The target was a GerMN domain-containing protein from Spirochaetota.

Target sequence: MKIYLSKFDENSGLSLISTYRVLNLGDAPLTSTISALLKGPTSEEQNNDIITNVPGNTFLRSIYVKEGVAYIDLSENFENNPYGRESTVLQLKQIVYTATEFSSVKAVQFLINGKIKAYIGGDGVIISKPLKRNDFS

Starting nanobody, numbered sequentially along the chain: EVQLVESGGGVVQPGGSLRLSCVASRIIFRLGYIAWYRQTPGNQRDWLATIRFGDYTSYADSVKGRFTVSRDNAKNTVYLQMNSLRPEDTALYYCRDMLYGYWGQGTLVTVSS

The predicted pose of the binder on its target:
């Protein structure tokens, strides 16, 4: 399965990158894929400057899809990003791009501890409504 | 421009311990995603340990169980605690910010009897 992480490049800075996981998808392939993303980069990926903007110890609480929207409920550590807008945007992009690799998913609605929040991060990136790939241009 | 500054290197006998520190040159720069590397002459820098925001840590197999990375958010400082040091741990040690790519100048650790 394709997942999205981030990479620093000395010429272009911090950007989104796709990578792969070999997963036992079972009956819940979206859940398995998001859970693999939340584990972050492997040791080999870290040696190649692959990182994640998703805070560590962020757990998937629940996920369901309704009318093309994946409702992804994350633990409170998801809000624990001390960096600015660029990092916070990538934090969201990693999950939105990974979830929208599934043809049944067009957008992601974030929840934190079961609640829809208006903003995330110190620069106030809006998460109150479902986010699509096009919302990150 | 931000510079990272390592400290705490020195000479220690085998089996000894050292604690390295990493701070930023600007007080507002957060050390949220920091990795430690080491380098011997003529070789590339080797990744050792990472701490990222959310206090998640990971380690290279060569140091797992002997080295511990930690962060004190109040002091905006990242530490590398090195225990059970061996002569092969002799190297120049760097911290690096993984989000913006800033490197420190390094602190020398020498393990010798």
């Amino acid at each position: 399965m394709k997942i999205y992480l981030s990479k620093f490049d000395e010429n272009s800075g911090l950007s989104l990158i796709s990578t792969y996981r070999v997963l036992n998808l079972g009956d819940a392939p979206l859940t398995s894929t998001i859970s693999a993303l939340l584990k972050g980069p492997t040791s080999e990926e870290q040696n190649n400057d692959i990182i994640t903007n998703v805070p560590g110890n962020t757990f998937l609480r629940s996920i369901y899809v309704k009318e093309g929207v994946a409702y992804i409920d994350l633990s409170e550590n998801f809000e624990n990003n001390p960096y600015g807008r660029e990092s916070t945007v990538l934090q969201l992009k990693q999950i939105v791009y990974t979830a929208t690799e599934f043809s049944s998913v067009k957008a992601v609605q974030f929840l934190i501890n079961g609640k829809i929040k208006a903003y995330i991060g110190g620069d106030g990136v809006i998460i109150s409504k479902p986010l699509k790939r096009n919302d990150f241009s | 421009e931000v510079q990272l500054v390592e400290s705490g290197g020195g000479v220690v006998q085998p089996g000894g311990s050292l604690r390295l520190s990493c701070v930023a040159s600007r007080i507002i720069f957060r050390l949220g995603y920091i990795a430690w590397y080491r380098q011997t002459p003529g070789n590339q820098r080797d990744w050792l340990a990472t701490i990222r925001f959310g206090d998640y840590t990971s380690y290279a197999d060569s140091v797992k169980g002997r080295f511990t990375v930690s962060r004190d958010n109040a002091k905006n400082t990242v530490y590398l605690q090195m225990n059970s040091l061996r002569p092969e741990d002799t190297a120049l040690y760097y911290c690096r910010d993984m989000l913006y790519g800033y490197w420190g100048q390094g602190t020398l650790v020498t393990v010798s009897s």

All structures and binding verdicts here came from prediction, not measurement.

## Mutant 1: F53→R

We scored F53→R in CDR2, and the verdict was a large predicted loss. The binder's phenylalanine had rested against target N53, P55, N81, P82 and Y83, with a backbone hydrogen bond to target G56. With arginine, the binder could not be placed reliably, perhaps because a long, charged side chain suited this uncharged patch poorly. The starting design remained the reference.

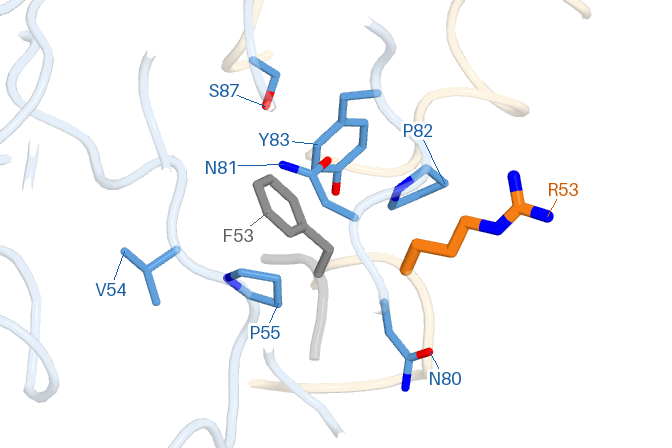
F53→R beside target P55, N81, P82 and Y83, with the old side chain gray, the new one orange and target residues blue. In every panel, a dashed line is a polar contact in that particular model; only those that persist from model to model count as bonds in the text.

## Mutant 2: Y56→H

According to the model, Y56→H in CDR2 likely had little effect on binding. Histidine lay against target G56 as tyrosine had, suggesting that a smaller ring could do the same job. Target Y83 gained a contact with binder Y33 and lost a hydrogen bond to the backbone of binder R30. The change was not kept.

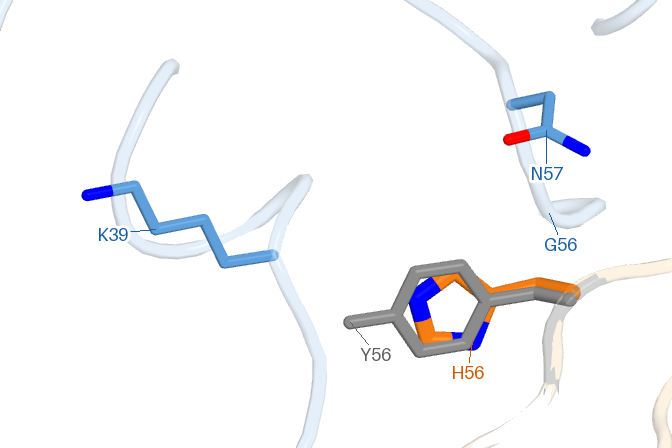
Y56→H near target G56 and N57.

## Mutant 3: F53→Q

Our calculations indicated that F53→Q favored complex formation. Glutamine kept the contacts with target P55, P82 and Y83, and its backbone bonded to Y83 instead of G56. Binder Y56 reached target N57, while binder R30 and G54 lost contacts. The ring was evidently dispensable, and a neutral amide may have fitted this partly polar patch where arginine had not. This mutant became the reference.

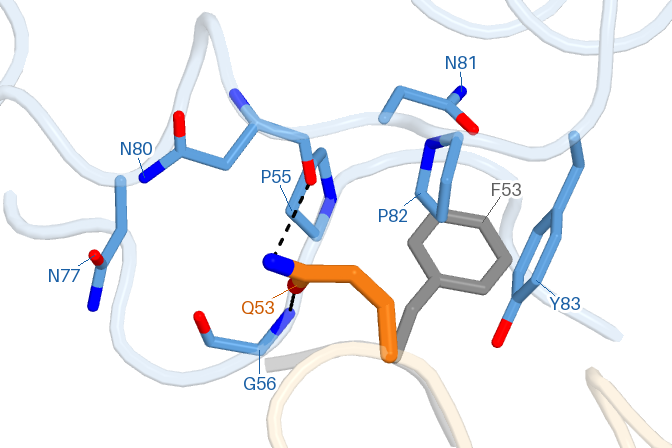
F53→Q among target P55, N81, P82 and Y83.

## Mutant 4: G101→T

After G101→T in CDR3, the binder was predicted to bind far more loosely. Glycine had only grazed target F8, yet threonine left no dependable model of the complex. The loop may have needed glycine's small size or backbone freedom, and G101 stayed.

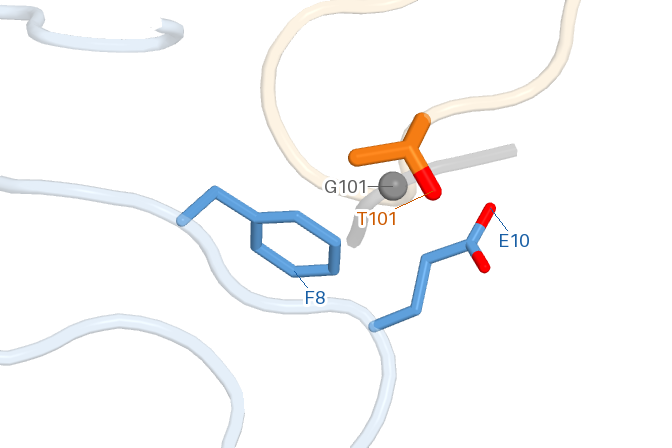
G101→T near target F8 and E10.

## Mutant 5: Y56→R

For Y56→R, the computed verdict was a large loss. The binder's tyrosine had covered target G56 and N57, and no convincing complex emerged with arginine. Since histidine had been tolerated, this spot seemed to prefer a flat ring to a flexible, charged chain. The reference stood.

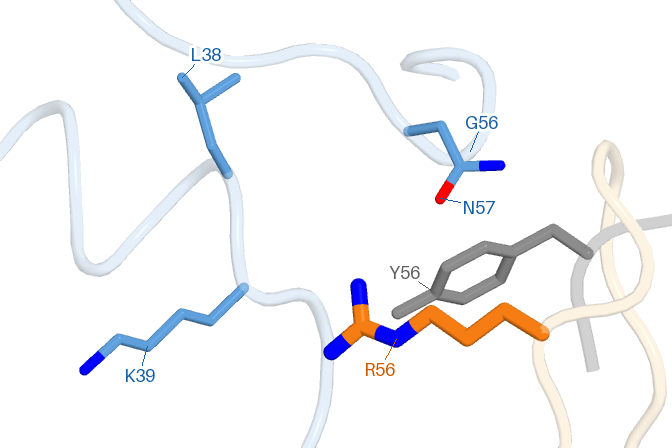
Y56→R near target K39, G56 and N57.

## Mutant 6: G101→W

From what the model said, G101→W likely diminished binding severely. In place of glycine's faint contact with target F8, tryptophan gave no trustworthy binding arrangement and was discarded. Two very different side chains had now failed here, strengthening the inference that the position needed glycine.

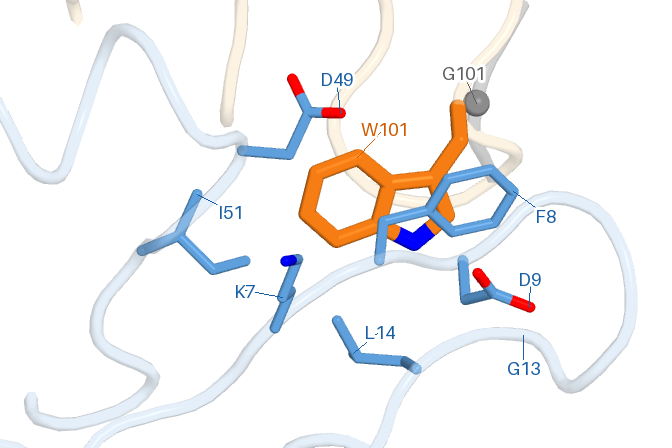
G101→W laid onto the reference's pose, near target F8, L14 and I51.

## Mutant 7: T50→L

Our calculations indicated that T50→L in CDR2 strongly disfavored complex formation. Threonine had made only light contact with target Q46, but with leucine the binder's placement became uncertain. Leucine's extra bulk and lack of a hydroxyl may have been a poor match for that polar neighbor. Threonine was retained.

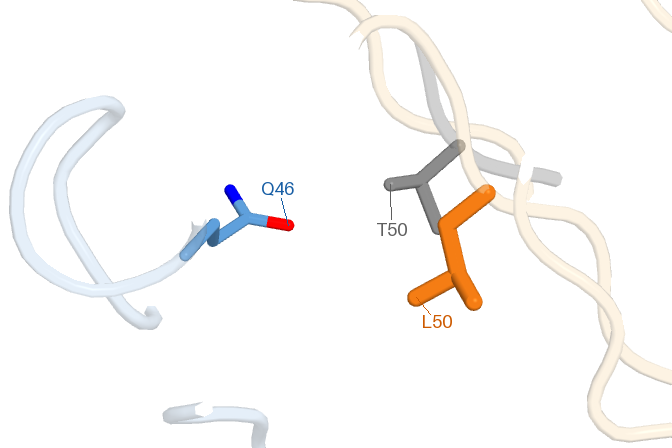
T50→L beside target Q46.

## Mutant 8: G54→N

After G54→N in CDR2, the binder was expected to bind more tightly. Glycine had made no lasting contact in the reference. Asparagine leaned on target N77 and hydrogen-bonded to target N80 and the backbone of target G56. An amide can both donate and accept hydrogen bonds, and these additions probably outweighed the lost contact between binder Q53 and target P82. The reference now carried F53→Q/G54→N.

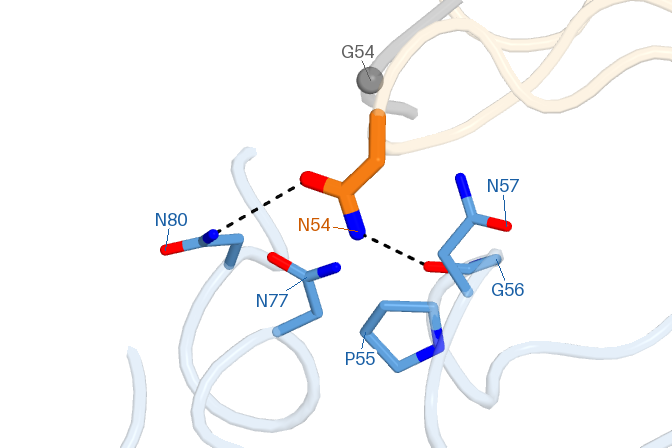
G54→N among target G56, N77 and N80.

## Mutant 9: L31→I

We scored L31→I in CDR1, and the predicted verdict was neutral. Neither residue touched the target consistently, which probably explained why exchanging these similar hydrophobic side chains mattered little. The reference kept leucine.

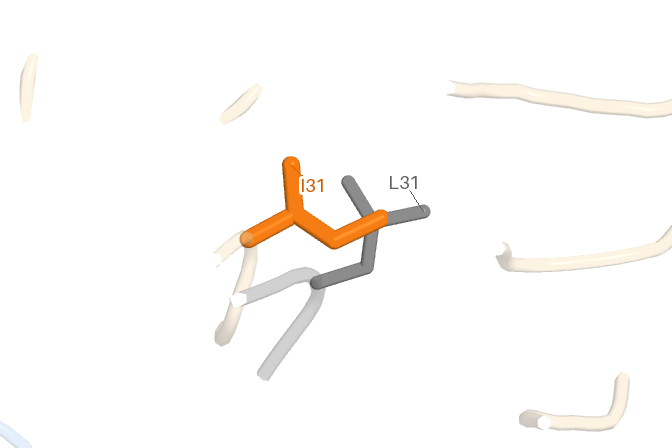
L31→I, with no target residue close enough to be drawn.

## Mutant 10: Y33→R

The model suggested that Y33→R in CDR1 greatly weakened binding. Tyrosine had nestled against target I51 and Y83 and hydrogen-bonded to the backbone of target T52. Arginine yielded no reliable complex, plausibly because it brought a charge to a largely hydrophobic surface. The change was dropped.

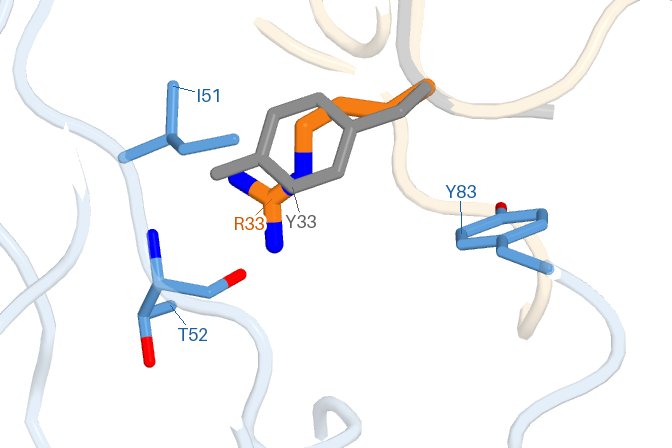
Y33→R laid onto the reference's pose, near target I51, T52 and Y83.

## Mutant 11: G32→A

Our calculations indicated that G32→A in CDR1 disfavored complex formation. Alanine preserved the backbone hydrogen bond to target Y83 and even added packing against that residue, so the contacts did not explain the loss. The methyl group might have strained the loop. Glycine stayed.

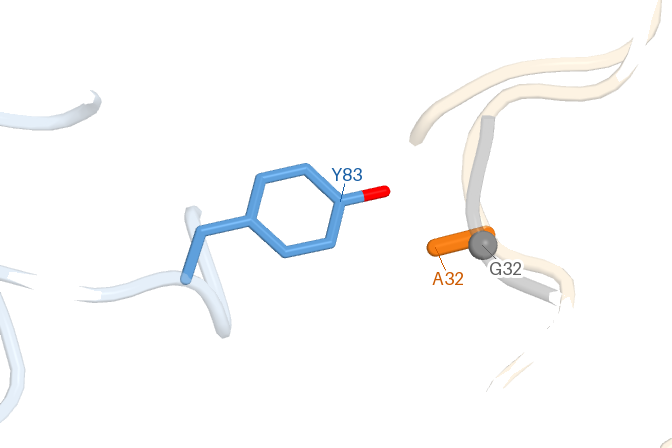
G32→A beside target Y83.

## Mutant 12: Y33→N

After Y33→N, predicted binding was much looser, and the binder found no well-defined position on the target. Asparagine was probably too short and polar to replace tyrosine against target I51, T52 and Y83. Together with the arginine result, this pointed to a need for tyrosine's ring and reach. The reference was unchanged.

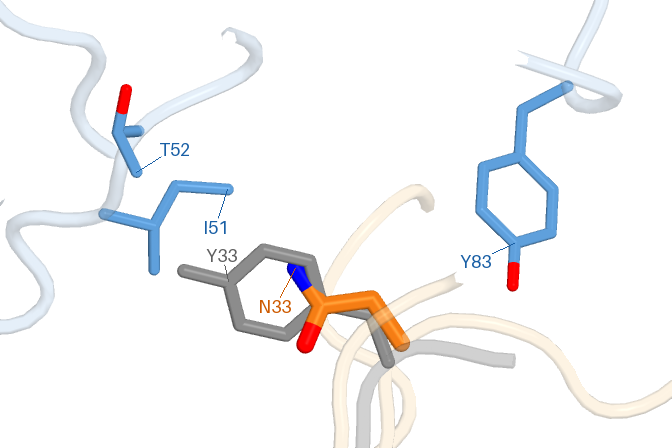
Y33→N near target I51, T52 and Y83.

## Mutant 13: S58→Y

For S58→Y in CDR2, the verdict was a large predicted loss. Serine had just brushed target Q46, and with tyrosine the complex could not be modelled with confidence. As at binder position 50, there may have been little room for a larger side chain. Serine was kept.

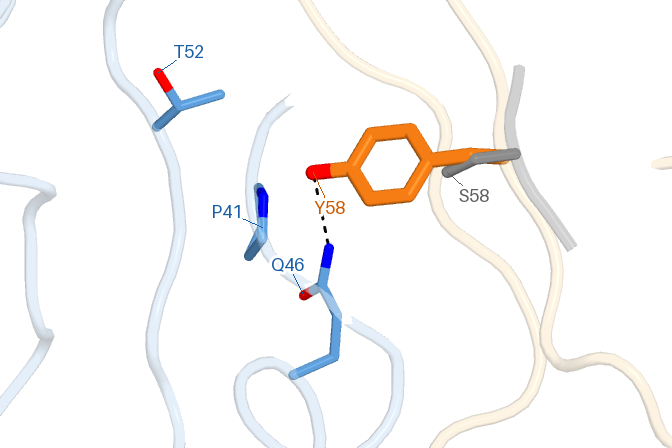
S58→Y near target P41, Q46 and T52.

## Mutant 14: L99→I

According to the model, L99→I in CDR3 likely reduced binding sharply. Both isomers lay against target Y83. That residue lost its hydrogen bond to the backbone of binder G32 but gained contacts with binder L31 and Q53, while the backbone of binder N54 bonded to target N57. Branching nearer the backbone may have disturbed the fit around Y83, although these exchanges did not account for so large a loss. Leucine remained.

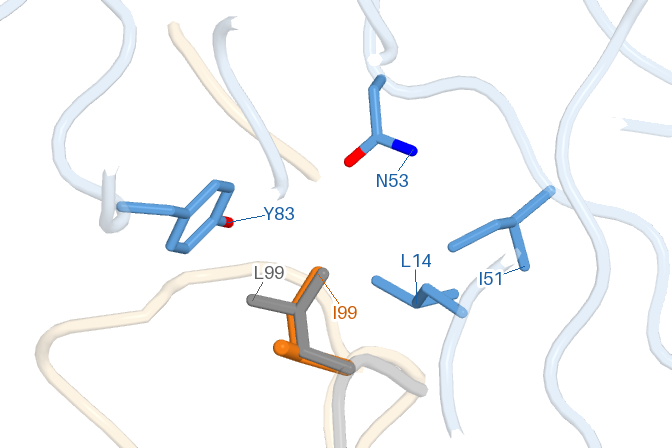
L99→I among target L14, I51 and Y83.

## Mutant 15: Y100→K

Our calculations indicated that Y100→K in CDR3 favored complex formation. Lysine, like tyrosine, only skimmed target F8. The new contacts appeared at binder Q53, which packed against target N81 and hydrogen-bonded both to it and to the backbone of target N53. The benefit may therefore have been indirect, since lysine's own contacts did not explain it. This mutant became the reference.

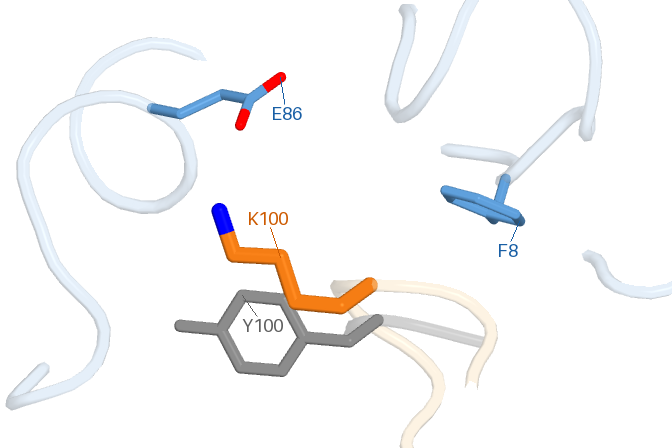
Y100→K near target F8 and E86.

## What the predictions favored

The best design carried F53→Q/G54→N/Y100→K and was predicted to bind far better than the starting nanobody.

Final sequence: EVQLVESGGGVVQPGGSLRLSCVASRIIFRLGYIAWYRQTPGNQRDWLATIRQNDYTSYADSVKGRFTVSRDNAKNTVYLQMNSLRPEDTALYYCRDMLKGYWGQGTLVTVSS

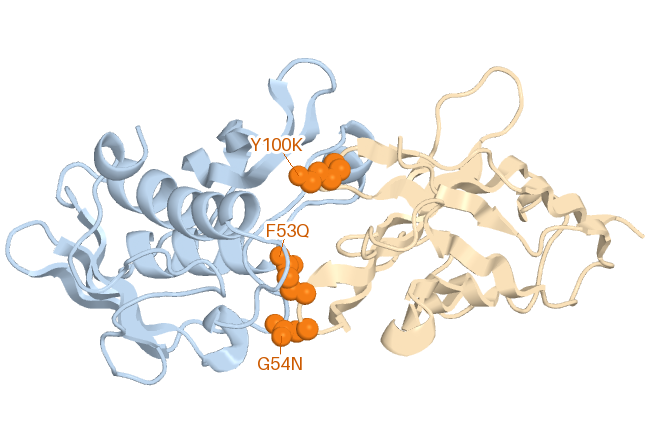
The final complex, with the target pale blue, the binder pale orange and the side chains changed by F53→Q/G54→N/Y100→K as orange spheres.

The predictions favored a binder that met target I51 and Y83 with closely fitting aromatic and hydrophobic side chains. Binder Y33 touched both, M98 touched I51, and L99 touched Y83, which also bonded to the backbone of binder G32. Beside this core, neutral amides were preferred at binder positions 53 and 54, where they hydrogen-bonded to the target's backbone and asparagines. Binder position 56 did best with a ring, either tyrosine or histidine, and position 100 did better with lysine than with tyrosine.

Binder Y37, W47 and T50 engaged target Q46, binder R52 bonded to the backbone of target V54, and binder R96 formed a salt bridge with target D49. Of these, only T50 was tested by a change.

The predictions argued against arginine at binder positions 33, 53 and 56, asparagine at 33, isoleucine at 99, and added bulk at 50 and 58. They also favored keeping glycine at 32 and 101: a small residue with little target contact was not necessarily free to change.